Interviewer: We have an 89-residue minibinder and its target, a DUF7673 domain-containing protein from Betaproteobacteria.

The target is: MSTTLPMQPRNVKIAVDVPVEKQEQFHRLWMQILSDEEAPINQQIRAEDAKREDVMAKGKAALFRLYGIAQGDTGQCRVIARFLAGLYNGTRFPFDLTDLRTIDGNLFEDCMSTLRMDARHCVQEVHNYFDDGGRRWENMIRDWKLETASKT

The starting design is: GPTRFERLLAAAERGPQEFMELVQFLRTRLEAIAKELGAGLTVEYNPKEPNDPRSEVLDVYESPSGSVRVTLRALRSGDRVLMIVVIQR

In silico complex, binder last:
């Protein structure tokens, strides 16, 4: 039994455990969430939908800005490159969280926005937001020599 | 025209990102139902047996080509029932 969150699942099972006397209520609510009608349940979800859309938009923009920073040549550019590598493959590229103390506040906020999107609303790998993203990440990794770092 | 659910179901044929958009749409709504009913909710990715034969199929929804399927099933045990949504590609 798999309890992990693979990036590209083929099957997802979502289960709700209810008393048998609530089965019909569940089914009515299920039919309402599948419709576009202005049912109370759908109205309740709209704020969560808007919040998710905002998190996704801000996270994508932050990710693009961080990728641009990682193309530079300073110490904090290297921290950002290591951060992005960690999002791409945490096993190959463990990231030392205390390095976040060393970057400018605006970069820190971009890291948080990217994490919020990726960790809480994941729909794809971070590199898949970019044209030719796999090559972009592997080039970044090579340019910064991240494959040989044992601490990053 | 098609509902938001129908559009997301059709879009899910295009690739893994679109499939996950459908999953997140349904997960958010199932969480809202669970909260309304005071019920627990579990999520399992790539389950060993997504289509438990002991469960009753209540509703089936397919993308236009049939490559993506959403199924509502019920598995009754005594005075409890597990309401199960399986999302497959």
């Amino acid at each position: 039994m798999s309890t992990t969150l693979p990036m590209q699942p083929r099957n997802v099972k979502i289960a709700v455990d209810v008393p048998v006397e609530k089965q019909e209520q569940f089914h009515r609510l299920w039919m309402q969430i599948l419709s576009d009608e202005e049912a109370p349940i759908n109205q309740q979800i709209r704020a969560e939908d808007a919040k998710r859309e905002d998190v996704m938009a801000k996270g994508k923009a932050a990710l693009f800005r961080l990728y641009g920073i990682a193309q530079g040549d300073t110490g904090q550019c290297r921290v950002i490159a290591r951060f992005l590598a960690g999002l791409y493959n945490g096993t190959r590229f463990p990231f030392d969280l205390t390095d976040l103390r060393t970057i400018d506040g605006n970069l820190f906020e971009d890291c948080m926005s990217t994490l919020r999107m990726d960790a809480r609303h994941c729909v794809q790998e971070v590199h898949n937001y970019f044209d030719d993203g796999g090559r972009r990440w592997e080039n970044m990794i090579r340019d910064w020599k991240l494959e040989t770092a044992s601490k990053t | 025209g098609p509902t938001r659910f129908e559009r997301l179901l059709a879009a899910a044929e295009r690739g893994p990102q679109e499939f996950m958009e459908l999953v997140q749409f349904l997960r958010t709504r199932l969480e809202a139902i669970a909260k309304e009913l005071g019920a627990g909710l579990t999520v399992e990715y790539n389950p060993k047996e997504p289509n438990d034969p002991r469960s009753e199929v209540l509703d089936v929804y397919e993308s236009p080509s049939g490559s993506v399927r959403v199924t509502l099933r019920a598995l009754r045990s005594g005075d409890r029932v597990l309401m199960i949504v399986v999302i497959q590609r």

How does it sit?

Designer: The binder's first and fourth strands make backbone hydrogen bonds with a target strand running from Asn11 to Pro19. Its second helix and its sheet gather around the target's helical Phe26 and Trp30. All structures and effects here come from comparing computed models, not from measurement.

Interviewer: Claim: replacing binder residues, glutamine 17 to glutamate and arginine 80 to histidine, makes a better binder. Agree or disagree?

Designer: Disagree; it's predicted to be about equal, so the start remains the running best. Position 17 loses its hold on the target's Val123 and Gln124. His80 still hydrogen-bonds to target Asp17, but without arginine's salt bridge.

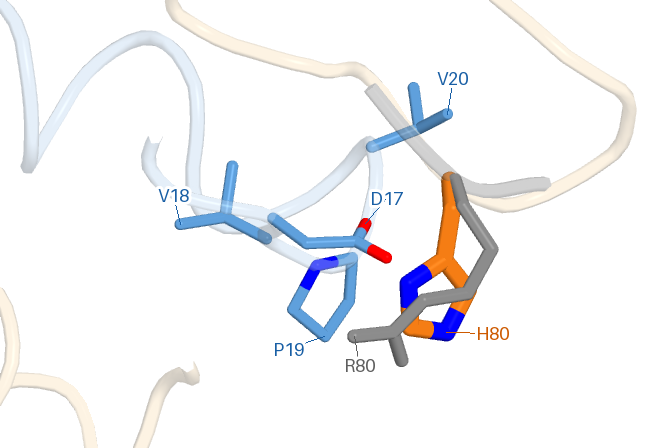
Arginine 80 to histidine, with the old side chain gray, the new one orange, and target Asp17, Val18, Pro19 and Val20 blue. Throughout, dashed lines are the polar contacts of just the one model drawn; the description keeps to bonds found in a majority of the models.

Interviewer: Would you keep or drop leucine 8 to alanine with glutamine 17 to valine?

Designer: Keep it; predicted binding improves, making this the running best. Val17 gives up glutamine's hydrogen bond to target Gln124 but still rests against it and Val123, a spot that may suit a compact nonpolar group. Position 8 has no lasting target contact before or after, though either replacement could contribute.

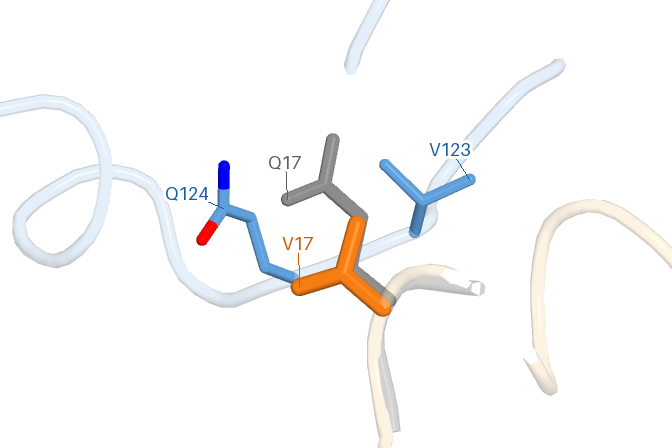
Glutamine 17 to valine, beside target Val123 and Gln124.

Interviewer: Does leucine 72 to phenylalanine with isoleucine 87 to methionine cost us anything?

Designer: No cost; modelled binding holds. Phe72 reaches beyond target Trp30 to Phe26 and His27. Met87 keeps its backbone bond to target Val12 and adds packing there and on Ile14. The extra contact brings no clear gain, so neither is carried forward.

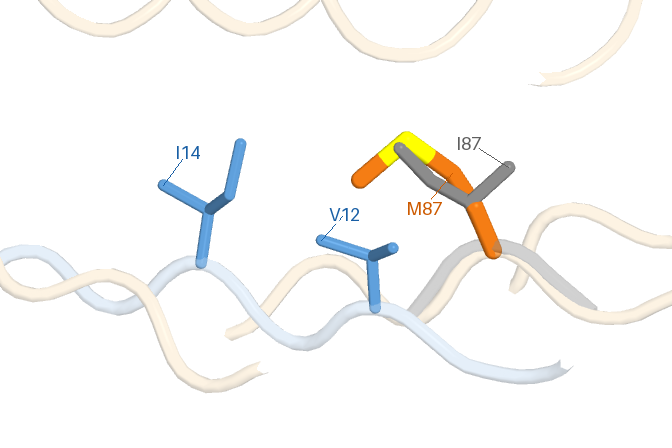
Isoleucine 87 to methionine, beside target Val12 and Ile14.

Interviewer: Does leucine 37 to phenylalanine with valine 81 to glutamate favour binding or disfavour it?

Designer: Neither, the prediction suggests. On the second helix, Phe37 adds contact with target Val18 but loses a hydrogen bond to Lys22. Glu81 keeps its strand pairing and gains a hydrogen bond to target Gln23. These trades may cancel, and the running best stays.

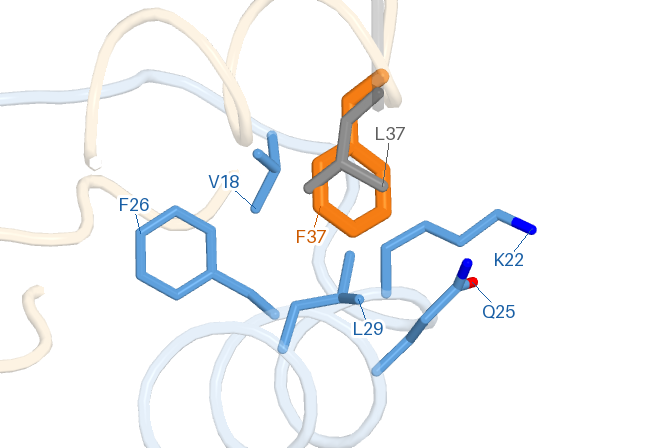
Leucine 37 to phenylalanine, among target Val18, Lys22, Gln25, Phe26 and Leu29.

Interviewer: Claim: leucine 37 to arginine, glutamate 44 to leucine and valine 70 to leucine beat the running best. Agree?

Designer: Disagree; the computed result is about equal, and none is kept. Arg37 lets go of the target helix around Phe26, while Leu44 settles against target Lys13 and Leu70 against Trp30. Either that packing compensates, or Leu37 matters less than its contacts suggest.

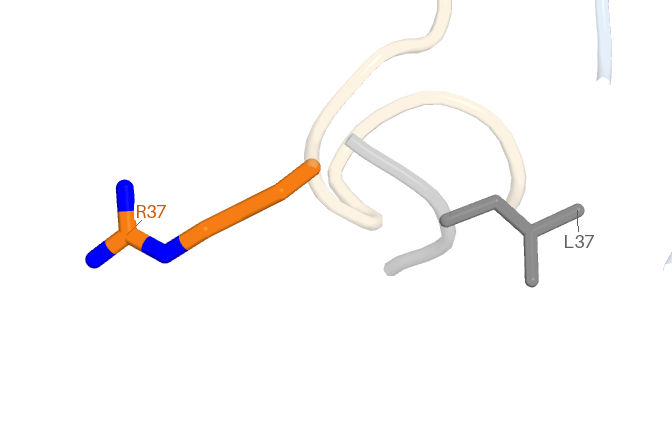
Leucine 37 to arginine, with the old binder overlaid on the new pose and no target residue near enough to draw.

Interviewer: Keep or drop isoleucine 33 to histidine, glutamate 44 to glutamine and leucine 72 to methionine?

Designer: Drop them; predicted binding suffers. Ile33 sits against the target's Phe26, Leu29, Trp30 and its own Ile33, and histidine loses the aromatic partners. Gln44 keeps its backbone bond to target Lys13, and Met72 still meets Trp30. A polar ring in that greasy patch is the likeliest cause, though it isn't isolated.

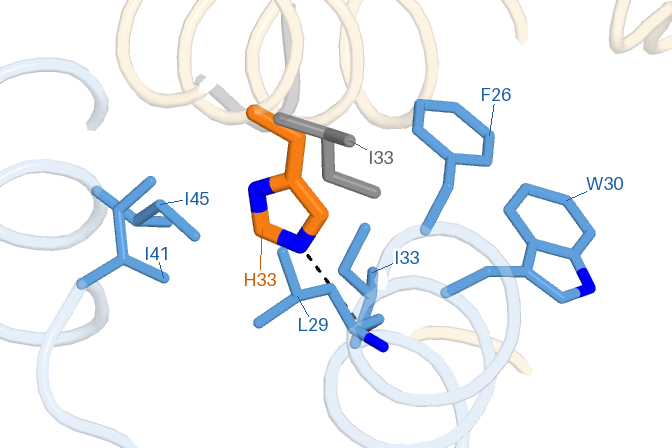
Isoleucine 33 to histidine, among target Phe26, Leu29, Trp30, Ile33 and Ile41.

Interviewer: Is there a cost to methionine 20 to leucine, glycine 40 to glutamate and glutamine 88 to arginine?

Designer: No; binding is expected to hold, and the running best stands. Leu20 lies against target Pro9 and Val123, as methionine does. Glu40 keeps the bond to target Asp17, which uses only backbone atoms. Arg88 touches target Asn11 without glutamine's hydrogen bond.

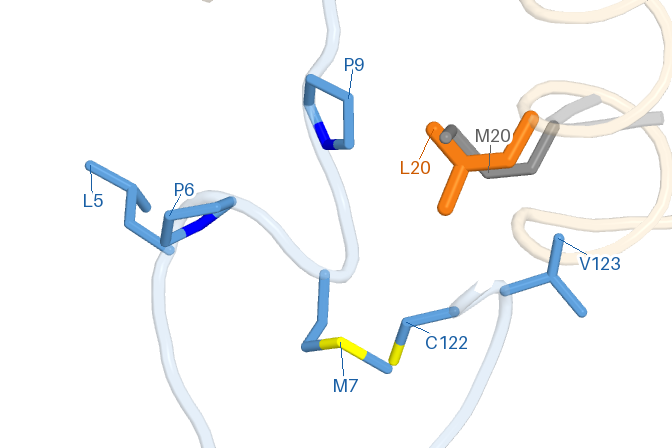
Methionine 20 to leucine, near target Leu5, Met7, Pro9 and Val123.

Interviewer: Do arginine 27 to isoleucine, aspartate 79 to lysine and isoleucine 84 to leucine favour binding or disfavour it?

Designer: Neither, in the prediction, so they're left behind. Ile27 sits closer to target Ile14, and Leu84 extends from target Lys13 to Ala15. Loop position 79 bonds to target Val20 through its backbone, which may be why reversing its charge is tolerated.

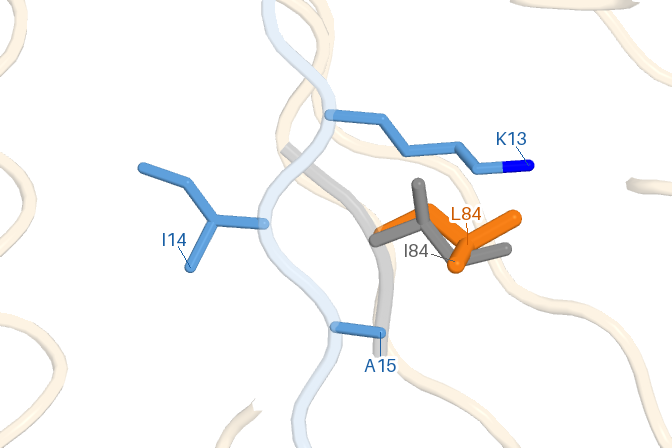
Isoleucine 84 to leucine, beside target Lys13, Ile14 and Ala15.

Interviewer: Claim: alanine 32 to valine, arginine 80 to histidine and leucine 82 to glutamate make a better binder. Agree or disagree?

Designer: Agree; it's predicted to bind better and becomes the running best. The larger Val32 adds target Gln44 to alanine's contacts with Ile41 and Ile45. His80 hydrogen-bonds to target Asp17 without the salt bridge, while Glu82 leaves Asp17 and stays on Ala15. His80 also appears in a level design, so positions 32 and 82 seem likelier contributors, but that is inference.

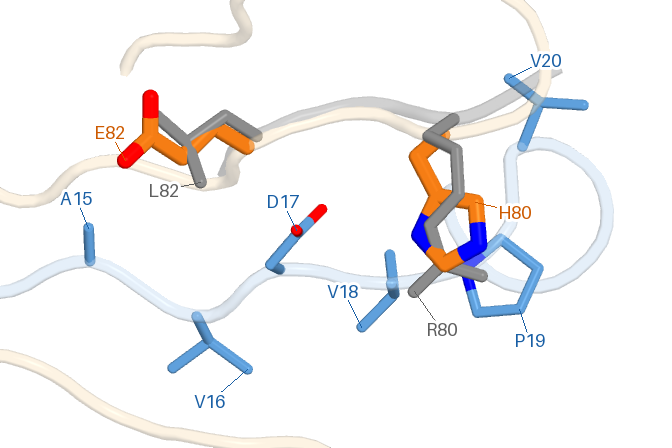
Arginine 80 to histidine and leucine 82 to glutamate, along target Ala15 through Val20.

Interviewer: Would you keep glutamate 21 to arginine, alanine 34 to leucine and histidine 80 to threonine?

Designer: Either way; modelled binding doesn't shift, so the running best stays. Position 21 swaps a salt bridge with target Arg52 for one with Glu53, so either charge finds a partner. Leu34 touches target Val16 as alanine does. Thr80 loses the bond to target Asp17 and only grazes that strand.

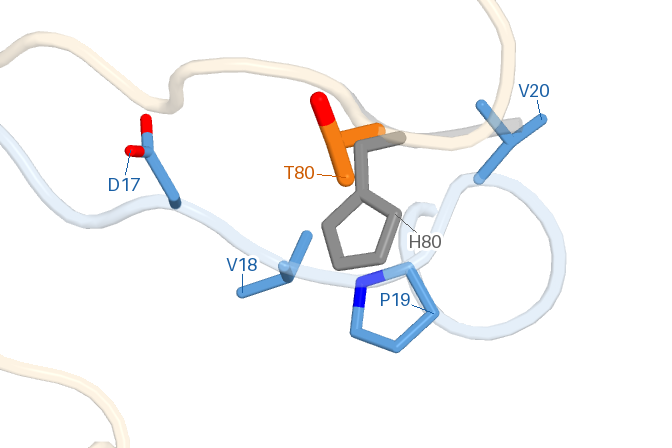
Histidine 80 to threonine, beside target Asp17 through Val20.

Interviewer: Do alanine 39 to glutamine, leucine 72 to phenylalanine and valine 81 to alanine cost us anything?

Designer: No cost is predicted, but no gain to carry forward. Gln39 reaches target Val16 and Val18 more fully, and Phe72 again spans the target's aromatic patch. Ala81 retains the backbone bond to target Val18 and contact with Gln23, suggesting that little bulk is needed there.

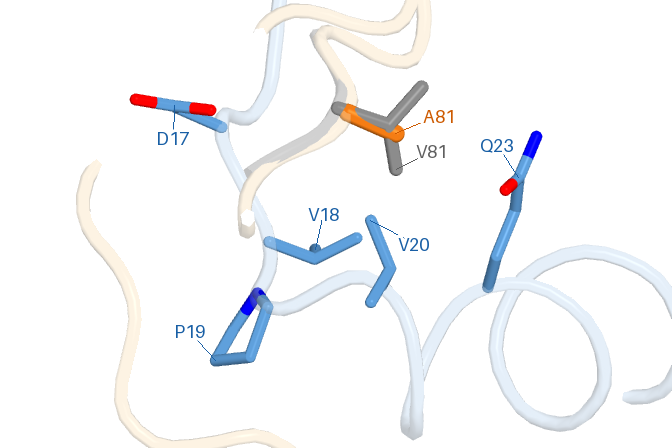
Valine 81 to alanine, near target Val18, Val20 and Gln23.

Interviewer: Is binding favoured or disfavoured by leucine 58 to lysine, leucine 72 to arginine and glutamine 88 to glutamate?

Designer: Neither, as modelled, and the running best is unchanged. Position 58 only brushes target Gln23 either way. Arg72, with its long stem and polar tip, stays on target Trp30 and hydrogen-bonds to His27, while binder Asp59 loses its bond to that histidine. Glu88 touches target Asn11 but no longer bonds to it.

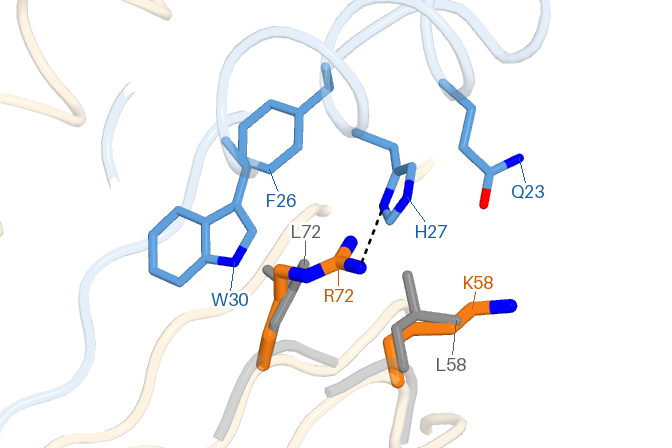
Leucine 72 to arginine and leucine 58 to lysine, near target Gln23, Phe26, His27 and Trp30.

Interviewer: Claim: valine 85 to tyrosine with arginine 89 to histidine beats the running best. Agree?

Designer: Disagree; predicted binding is about equal, so neither stays. Tyr85 adds target Phe26 to its Trp30 contact, but binder Leu30 loses both, as though one side chain displaces the other. His89 sheds arginine's bonds to the backbone of target Gln8 and Pro9 while keeping the backbone pairing with Arg10.

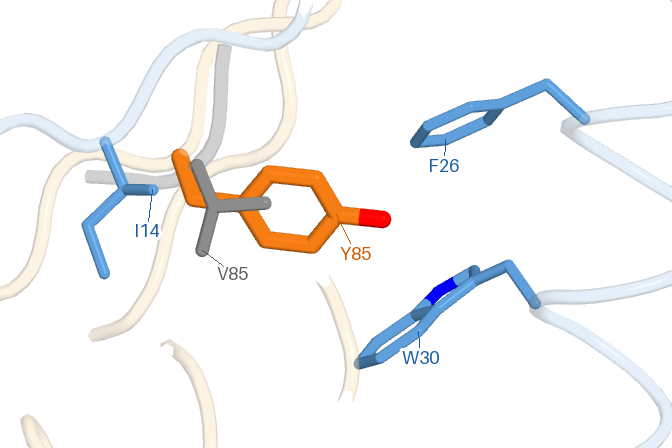
Valine 85 to tyrosine, among target Ile14, Phe26 and Trp30.

Interviewer: Keep or drop leucine 41 to isoleucine, tyrosine 45 to arginine and glutamate 82 to tyrosine?

Designer: Either way; computed binding doesn't move, and nor does the running best. Ile41 preserves contact with target Ile14 and Val16. Arg45 keeps target Pro9 but loses Leu5, Pro6 and Val12, and position 82 shifts from target Ala15 to Asp17. A new salt bridge from binder Glu44 to target Lys13 may offset the losses.

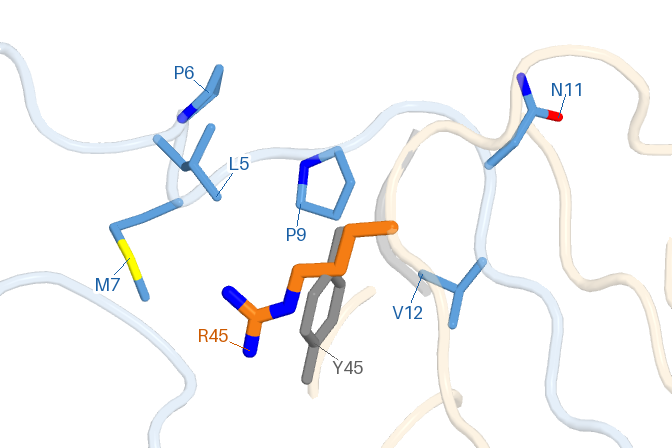
Tyrosine 45 to arginine, near target Leu5, Pro6, Pro9 and Val12.

Interviewer: Do we lose anything with phenylalanine 5 to tryptophan, tyrosine 61 to aspartate and isoleucine 84 to phenylalanine?

Designer: No; predicted binding holds, though none is adopted. Trp5 still meets target Leu34, and Phe84 covers target Ala15 as well as Lys13. Asp61 loses tyrosine's hydrogen bond and packing with target Trp30. The contacts don't readily explain why that is tolerated.

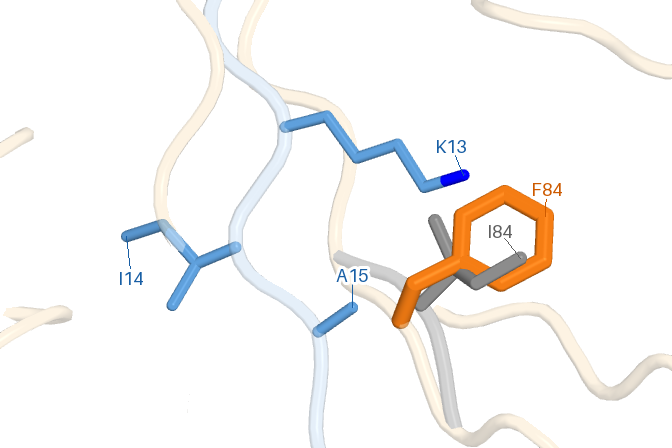
Isoleucine 84 to phenylalanine, beside target Lys13, Ile14 and Ala15.

Interviewer: Do threonine 28 to isoleucine, leucine 30 to valine and aspartate 59 to glutamate favour binding or disfavour it?

Designer: They favour it in the prediction, giving a new running best. Ile28 leans on target Arg52, which threonine hardly reaches. The longer Glu59 keeps the hydrogen bond to target His27 and adds packing there and on Met31. The smaller Val30 retains target Ile14 but leaves Phe26 and Trp30. Better reach at 28 and 59 may outweigh that loss, but their shares can't be separated.

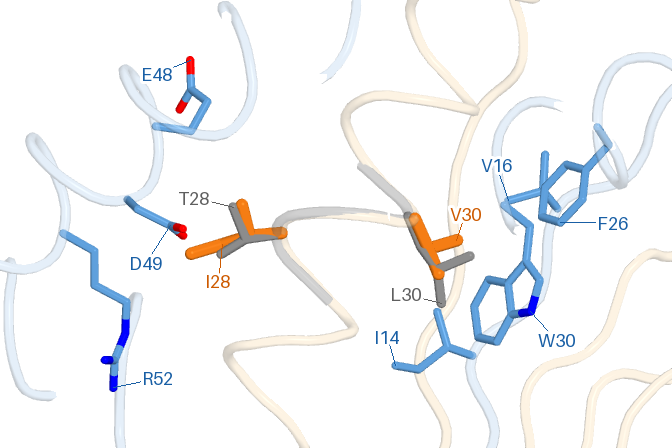
Leucine 30 to valine and threonine 28 to isoleucine, with target Ile14, Phe26, Trp30 and Arg52.

Interviewer: Claim: leucine 58 to tyrosine with valine 81 to asparagine makes a better binder. Agree or disagree?

Designer: Disagree; it's modelled as about equal and isn't kept. Both new side chains hydrogen-bond to target Gln23, replacing packing on the target's His27, Val20 and Gln23. Such bonds compete with water, which may limit their value.

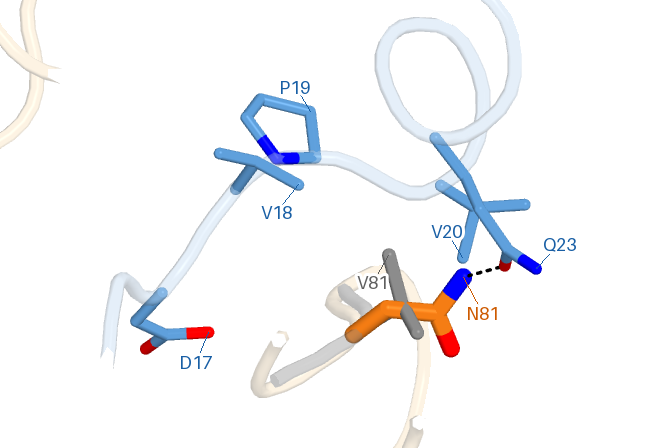
Valine 81 to asparagine, near target Val18, Val20 and Gln23.

Interviewer: Which design is best overall?

Designer: The one combining leucine 8 to alanine, glutamine 17 to valine, threonine 28 to isoleucine, leucine 30 to valine, alanine 32 to valine, aspartate 59 to glutamate, arginine 80 to histidine and leucine 82 to glutamate. It's predicted to bind far better than the start, with a confidently modelled interface.

Its sequence is: GPTRFERALAAAERGPVEFMELVQFLRIRVEVIAKELGAGLTVEYNPKEPNDPRSEVLEVYESPSGSVRVTLRALRSGDHVEMIVVIQR

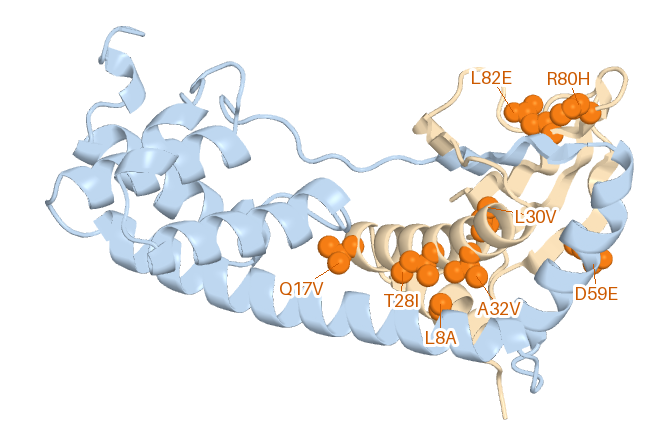
The whole final complex, with the target pale blue, the binder pale orange and side chains that differ from the start as orange spheres.

Interviewer: So what does this target want from a binder?

Designer: The predictions favour backbone pairing along the target strand, through binder positions 42, 44, 46, 81, 83, 85 and 87. Where replaced, those side chains vary without breaking the pairing. They also favour nonpolar cover for target Phe26 and Trp30, supplied by binder Ile33 with Leu72, Met83 and Val85.

Around that core, the improving designs carry branched nonpolar residues at binder positions 17, 28 and 32, and a glutamate at 59 that reaches target His27 and Met31. Binder His80 and Glu82 finish as polar partners for target Asp17 and Lys13. These arrive in groups, so the predictions support them as combinations.

The main thing to avoid appears to be a polar residue at binder position 33. Larger aromatics at 37, 72, 84 or 85 bring no predicted gain in the combinations tried. The predictions favour an intact strand pairing and greasy core, with modest adjustments of fit around them.